# Mutating an antibody Fv against a bacterial endonuclease

A lysine followed by two valines marks one strand of the binding site, placing a positive charge beside a hydrophobic patch. The target is an endonuclease from candidate-phyla bacteria, possibly one domain of it, and the binder is an antibody Fv. All structures here are modeled, and every binding outcome is a prediction drawn from them rather than a measurement.

Target sequence: MYYVYILRSGSNNKYYIGYTSDLNQRIKSHNSGRNKSTKVGIPWKVVHNEQFEDKKSAWLREKQIKDYKGGEAFKKLINGGVA

Starting binder: VH: EVQLLESGGGLVQPGGSLRLSCAASGFTFSDYSMNWVRQAPGKGLEWVSSIQAYSGYAYYADSLKGRFTISRDNSKNTLYLQMNSLRAEDTAVYYCARQERQSFDIWGQGTLVTVSS VL: QSVLTQPPSASGTPGQRVTISCTGTSSDILIYNYLSWYQQLPGTAPKLLIYGDNERPSGVPNRFSGSKSGTSASLAISGLRSEDFADYYCGTWDNILNRWVFGGGTRLEIK

Co-folded model of the target and the binder:
């Protein structure tokens, strides 16, 4: 089982997009400072996740979400639709 | 206006089955993860099941022991809950809820399921 | 299943401020996930009051406010009114168990 996830930083309000086989462990890792790309943004909270049966589907979805480049499709995911 | 309307509740004997429907209107249904939440008489809210918007992946409360199946038909703007092997403890009002911003921002008015001999 | 703990009741008089607590039994659930609050008036469906720990949806008066620190969260209702008689639930996503969880609810009485 694989997860594509989006985190929001509580300190700088930036977003992080990733995928993992263990969402809880990965979130704890980001918040413990063991991941170089995310340690400046601690604390991190989950704003979105999607679950997939296989790694390739999760990887392709992560790439697709990154390709939104913070546009309307991305805002839809993190807000569940703009009012 | 954004609306959710549940239907399909009723009286059923233990071991029986029901299928609940939730008709959605006023928003792009396929963009939203959808949920069922139930409330037994005099009790609190209990989450039942979710189905994700993009992946279609479904989550279930452990208490269901595989007896319920959530599904959606995006072409009909409808969410479903197939309930099998019903028990007295499944007696509740069943709400349909839209998920937004890790919260349930729109709720239906609920449909009552009564499981009784 | 009491992952989120709320007092079963609270009370106040019109015009006063009341707070309702929601405490996570695991230190991680409220730290890594956003919390929401729901109001359920007698005989009605729940309604979203607070999302994202402390954000109000359109149409919710600013006398409702949320806060969260560590393993604990609070809903504050200022300027209490008779129509605030309701049950109040906190809710969040549990990343360990991959499920939504609600607190047991708090019945707010207006005296």

Binder residues carry the prefix H: (heavy chain) or L: (light chain), and unprefixed residues belong to the target. Numbering is sequential along each chain. Each variant is built on the running best, initially the starting binder.

## 1. L:Asp28 to Asn, L:Tyr32 to Asp, L:Asn95 to Ser

These mutations likely make a much looser binder than the running best. Beforehand, L:Asp28 in CDR-L1 forms a salt bridge with Lys28, while L:Tyr32 rests against the helix residues Ile27, Lys28 and Asn31 and shares a backbone hydrogen bond with Val46. L:Asn95 only grazes the target. The variant yields no reliable pose, and the loss cannot be assigned to any one mutation.

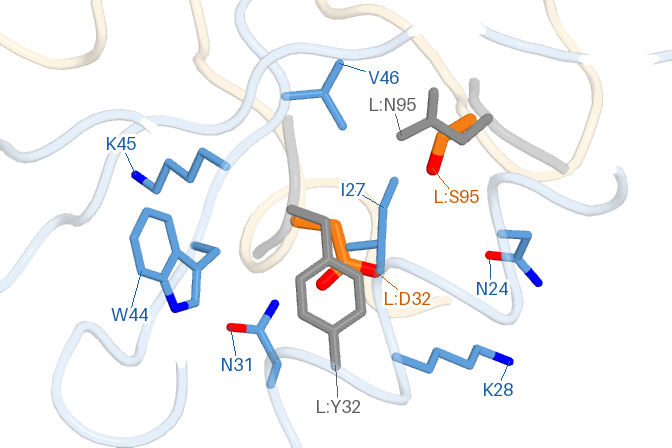
L:Tyr32 to Asp and L:Asn95 to Ser near Ile27, Lys28 and Val46, with old side chains gray, new ones orange and target residues blue. Throughout, dashed lines are the polar contacts of just the one model drawn; only those that persist from model to model count as bonds in the text.

## 2. L:Asp53 to Trp

The binder carrying this mutation is predicted to underperform the running best by a wide margin. L:Asp53 in CDR-L2 pairs with Lys45, the strand lysine, and with tryptophan there the complex cannot be modeled confidently. Lost charge, added bulk or both may be responsible.

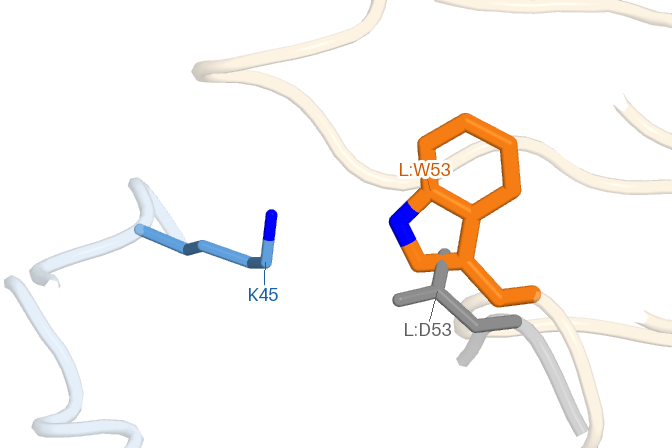
L:Asp53 to Trp beside Lys45.

## 3. H:Tyr32 to His, H:Tyr59 to Trp, L:Asn95 to Ile

The binding prediction for this set is essentially no change. Histidine preserves the contacts of H:Tyr32 with the loop at Gly80 and Gly81. H:Trp59 stays against Gln51 but lacks the tyrosine's hydrogen bonds to Asn49 and Gln51, while L:Ile95 gains hydrophobic contact with Leu23 and Ile27. These effects may cancel, and the mutations are not kept.

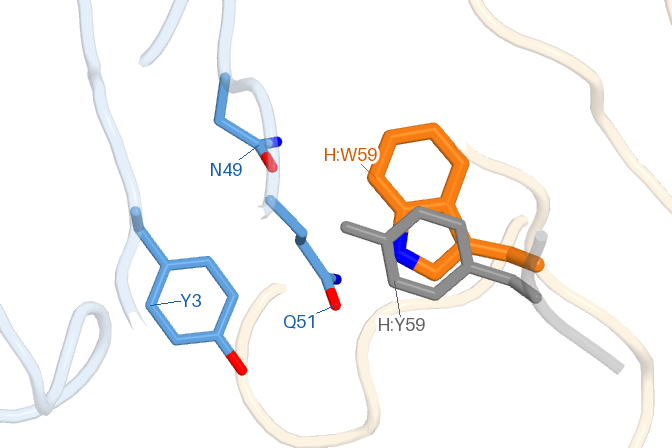
H:Tyr59 to Trp near Tyr3, Asn49 and Gln51.

## 4. L:Asp28 to Asn, L:Tyr34 to Arg

Once these mutations are made, the modeled interaction is severely undermined. No dependable pose emerges. Asparagine removes the charge facing Lys28, and arginine replaces a CDR-L1 ring that lies on Lys45 and Val47. Both make the loop more positive near target lysines, a plausible source of the loss.

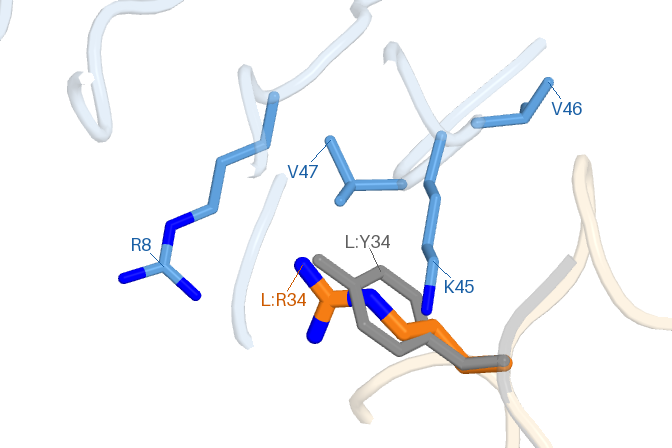
L:Tyr34 to Arg, overlaid on the earlier pose, near Arg8, Lys45 and Val47.

## 5. H:Tyr57 to Leu, L:Asp53 to Ser

If the binder takes on this pair, its engagement will likely be impaired. In the running best, H:Tyr57 in CDR-H2 lies against Met1 and Gln51 and hydrogen-bonds to the latter. The variant's placement is uncertain. Serine, like tryptophan, cannot form the Lys45 salt bridge, although losing the heavy-chain ring may also matter.

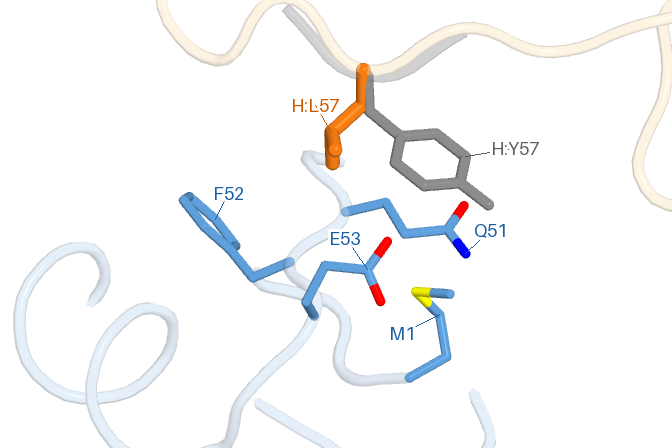
H:Tyr57 to Leu, overlaid on the earlier pose, near Met1 and Gln51.

## 6. L:Tyr34 to Leu

This mutation likely makes a tighter binder, which becomes the running best. Leucine only brushes Lys45, Val46 and Val47, so its own contacts do not explain the gain. In CDR-L3, L:Asn95 acquires a hydrogen bond to Asn24 as L:Ile96 loses its packing there, which suggests a small resettling of the light chain.

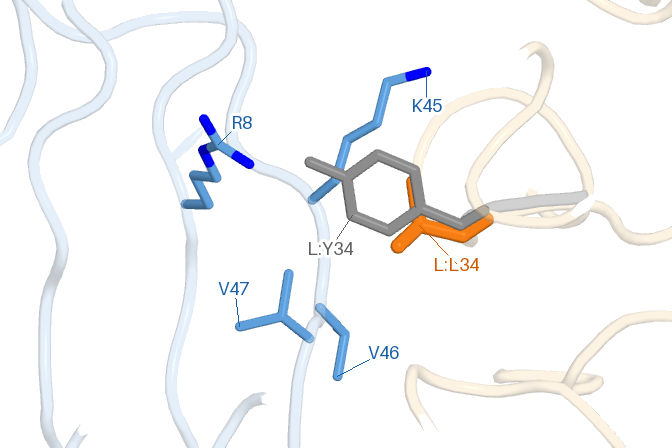
L:Tyr34 to Leu beside Lys45, Val46 and Val47.

## 7. H:Tyr59 to Arg, L:Leu34 to Phe

This variant is predicted to underperform the running best. L:Phe34 lies against Arg8, Lys45 and Val47, while H:Arg59 gives up Gln51 for a hydrogen bond to Asn49. H:Tyr54 also trades Phe52 and Gln64 for Leu77. The disturbance in CDR-H2 may outweigh the added light-chain packing.

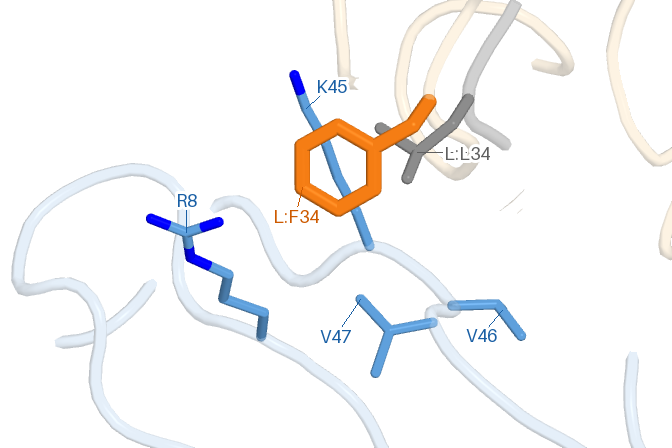
L:Leu34 to Phe near Arg8, Lys45 and Val47.

## 8. H:Tyr32 to Phe, L:Leu34 to Lys

The binding prediction for this pair is a large loss, with no trustworthy pose. Phenylalanine removes the hydroxyl from the CDR-H1 ring covering Gly80 and Gly81. The new lysine sits near Lys45 and Arg8, so charge repulsion is plausible, as in variant 4, though neither variant isolates it.

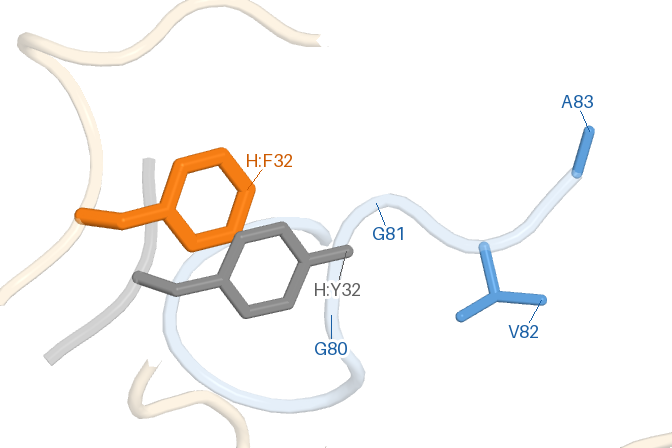
H:Tyr32 to Phe beside Gly80, Gly81 and Val82.

## 9. H:Arg101 to Ala, L:Tyr32 to His

With these mutations made, the predicted interaction is greatly weakened. Alanine removes the CDR-H3 side chain resting on Asn79, and histidine offers a smaller, more polar ring to the helix around Ile27. The model settles on no clear arrangement, and the effects cannot be separated.

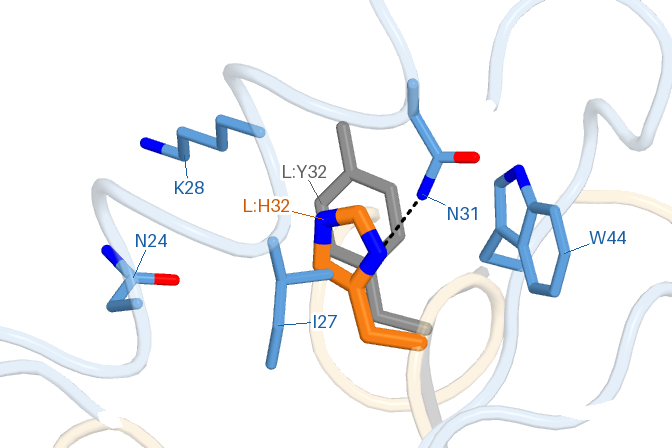
L:Tyr32 to His near Ile27, Lys28 and Asn31.

## 10. L:Asn95 to Tyr

If the binder adopts this mutation, its engagement will likely be impaired. Tyrosine exchanges the hydrogen bond to Asn24 for packing against Leu23, Asn24 and Ile27. Meanwhile, L:Tyr32 loses its packing with Lys28, and L:Asn98 with Tyr3. In this background, the larger ring may unsettle its neighbors.

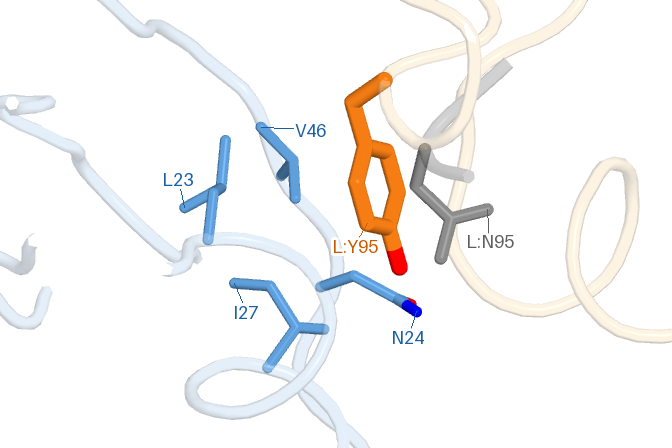
L:Asn95 to Tyr near Leu23, Asn24 and Ile27.

## 11. H:Glu100 to Asn, L:Tyr32 to Arg

These mutations likely make a far looser binder. H:Glu100 previously leans on Asn79, and the variant has no credible pose for comparison. Both changes add net positive charge, and arginine may be poorly suited to a position beside Lys28.

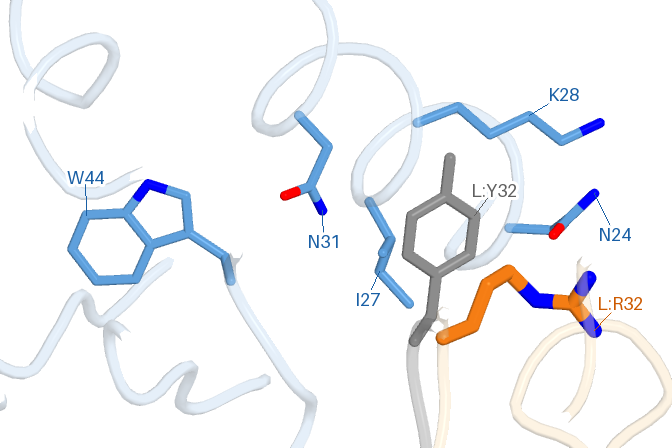
L:Tyr32 to Arg, overlaid on the earlier pose, near Ile27, Lys28 and Asn31.

## 12. H:Tyr59 to Gln, H:Glu100 to Gly

The binder carrying this pair is predicted to outperform the running best, and both mutations are carried forward. Glutamine keeps a hydrogen bond to Gln51 without the ring, while glycine leaves Asn79 and just skims Gly80. Packing appears between H:Gln52 and Gln51, L:Trp93 and Asn49, and L:Asn95 and Leu23, although hydrogen bonds to Asn24 and the Asn49 backbone disappear. Smaller residues may let neighboring loops sit closer.

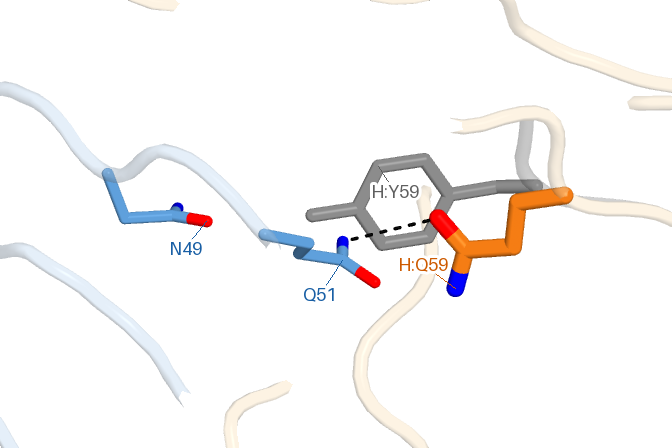
H:Tyr59 to Gln beside Asn49 and Gln51.

## 13. L:Trp93 to Leu

The binding prediction here is no appreciable change, so tryptophan stays. Leucine in CDR-L3 scarcely reaches Asn49, and H:Gln59 loses its bond to Gln51. New hydrogen bonds from H:Gln52 and L:Asn95 to Asn49 may compensate.

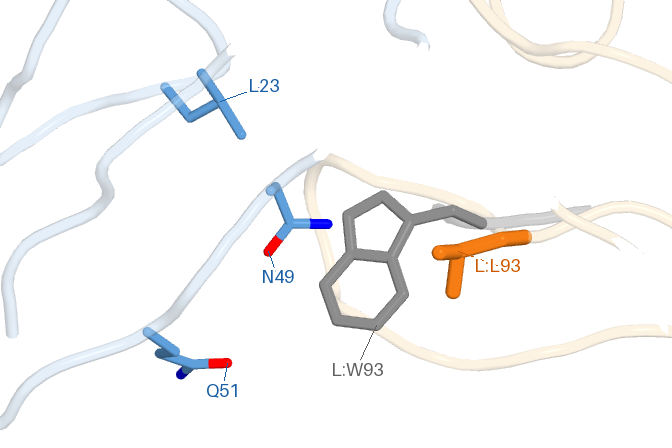
L:Trp93 to Leu near Leu23, Asn49 and Gln51.

## 14. H:Gln52 to Val, H:Tyr57 to Ser, L:Asp28 to Gln

Once this set is introduced, the computed interaction is badly undermined, and the pose is unresolved. Valine's side chain cannot hydrogen-bond to the Gln51 backbone, serine is probably too short to cover Met1, Gln51 and Glu53, and glutamine offers Lys28 no opposite charge. Any of these could contribute.

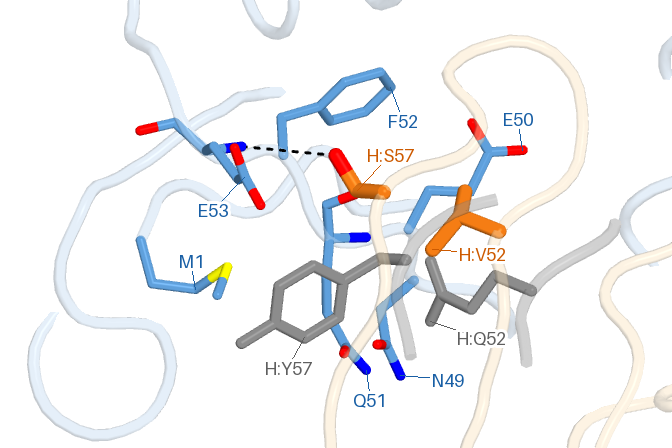
H:Tyr57 to Ser and H:Gln52 to Val near Met1, Glu50, Gln51 and Glu53.

## 15. L:Leu34 to Tyr, L:Asn95 to Tyr, L:Asn98 to Ile

If the binder takes on these mutations, its engagement will likely be enhanced, and this variant becomes the running best. The restored L:Tyr34 spans Lys45, Val46 and Val47. L:Tyr95 covers Asn24, Ile27 and Val46, where asparagine met Leu23 and Asn24. L:Ile98 gives up a hydrogen bond to Tyr3 but nestles against both Tyr3 and Leu23.

L:Tyr95 alone is a predicted loss in variant 10, so context appears to matter. It may share this hydrophobic patch favorably with L:Ile98, but the light-chain reversion and the intervening heavy-chain mutations could also contribute.

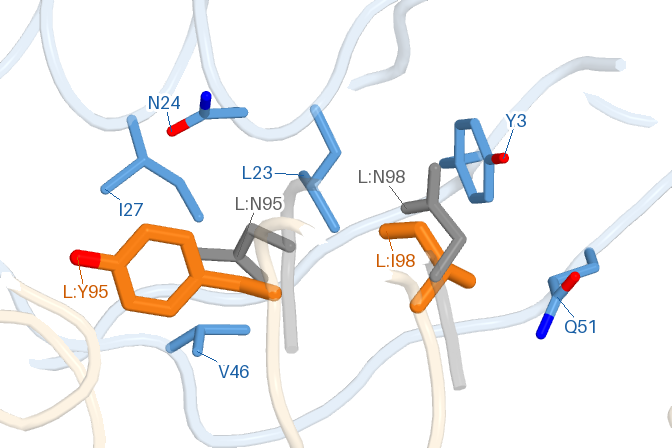
L:Asn95 to Tyr and L:Asn98 to Ile near Tyr3, Leu23, Ile27 and Val46.

## 16. L:Ile31 to Leu, L:Tyr32 to Ala, L:Tyr34 to Ile

These mutations likely leave the binder neither tighter nor looser, and they are not kept. L:Ala32 loses Ile27 and Asn31 but retains the backbone bond to Val46. L:Leu31 reaches Pro43, and L:Ile34 still covers Lys45 and Val47. Neither ring appears essential in this background.

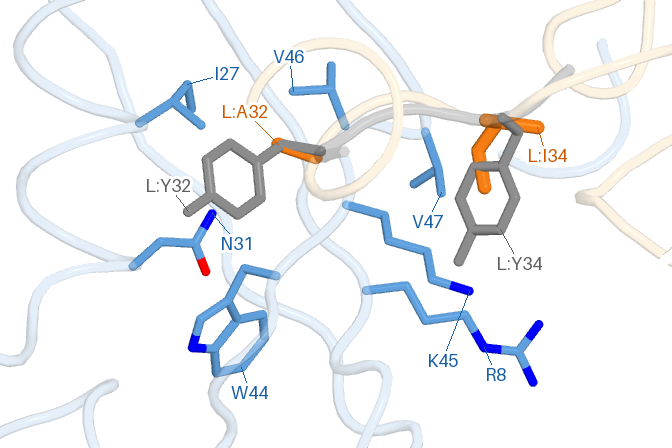
L:Tyr32 to Ala and L:Tyr34 to Ile near Ile27, Asn31, Lys45 and Val47.

## 17. L:Tyr34 to Val, L:Ile96 to Lys

This variant is expected to roughly match the running best and does not replace it. Valine retains packing only with Lys45. L:Lys96 rests on Asn24 but brings like charge near Lys28, whose salt bridge with L:Asp28 is lost. H:Arg101 no longer sits close to Arg8, which may offset the cost.

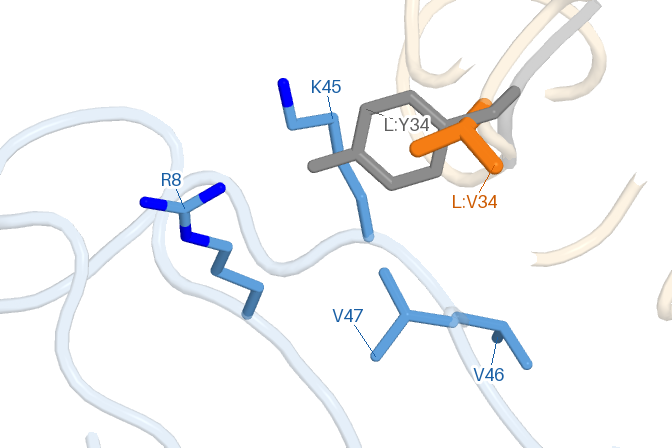
L:Tyr34 to Val near Arg8, Lys45 and Val47.

## The best design and what the target favors

Variant 15 is the best overall and is predicted to bind far better than the starting binder, with a confidently modeled interface. It carries H:Tyr59 to Gln, H:Glu100 to Gly, L:Asn95 to Tyr and L:Asn98 to Ile, with L:Tyr34 restored.

Final binder: VH: EVQLLESGGGLVQPGGSLRLSCAASGFTFSDYSMNWVRQAPGKGLEWVSSIQAYSGYAQYADSLKGRFTISRDNSKNTLYLQMNSLRAEDTAVYYCARQGRQSFDIWGQGTLVTVSS VL: QSVLTQPPSASGTPGQRVTISCTGTSSDILIYNYLSWYQQLPGTAPKLLIYGDNERPSGVPNRFSGSKSGTSASLAISGLRSEDFADYYCGTWDYILIRWVFGGGTRLEIK

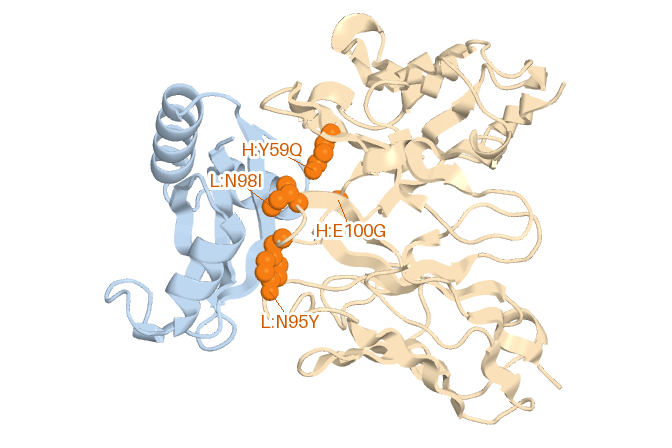
The final complex, with the target pale blue, the binder pale orange and side chains that differ from the start as orange spheres.

On the light chain, the predictions favor acidic residues facing the target's lysines. The clearest case is L:Asp53 at Lys45. L:Asp28 at Lys28 is less certain, since it is never mutated alone and variant 17 tolerates losing its salt bridge. They also favor L:Tyr95 and L:Ile98 in combination over Tyr3, Leu23, Ile27 and Val46, the backbone bond from L:Tyr32 to Val46, and tyrosine or an aliphatic residue at L:34.

On the heavy chain, the favored design uses polar H:Gln52 and H:Gln59 to hydrogen-bond along the Asn49 to Gln51 strand, with aromatic packing from H:Tyr54 and H:Tyr57. H:Asp31 pairs with Lys76, H:Tyr32 covers Gly80 and Gly81, and glycine suffices at H:100.

The predictions weigh against removing the light-chain acids or placing positive charge at L:32 or L:34, although most of that evidence comes from combined mutations. They also caution against adding bulk simply to gain contact, since a larger side chain may cost its neighbors theirs.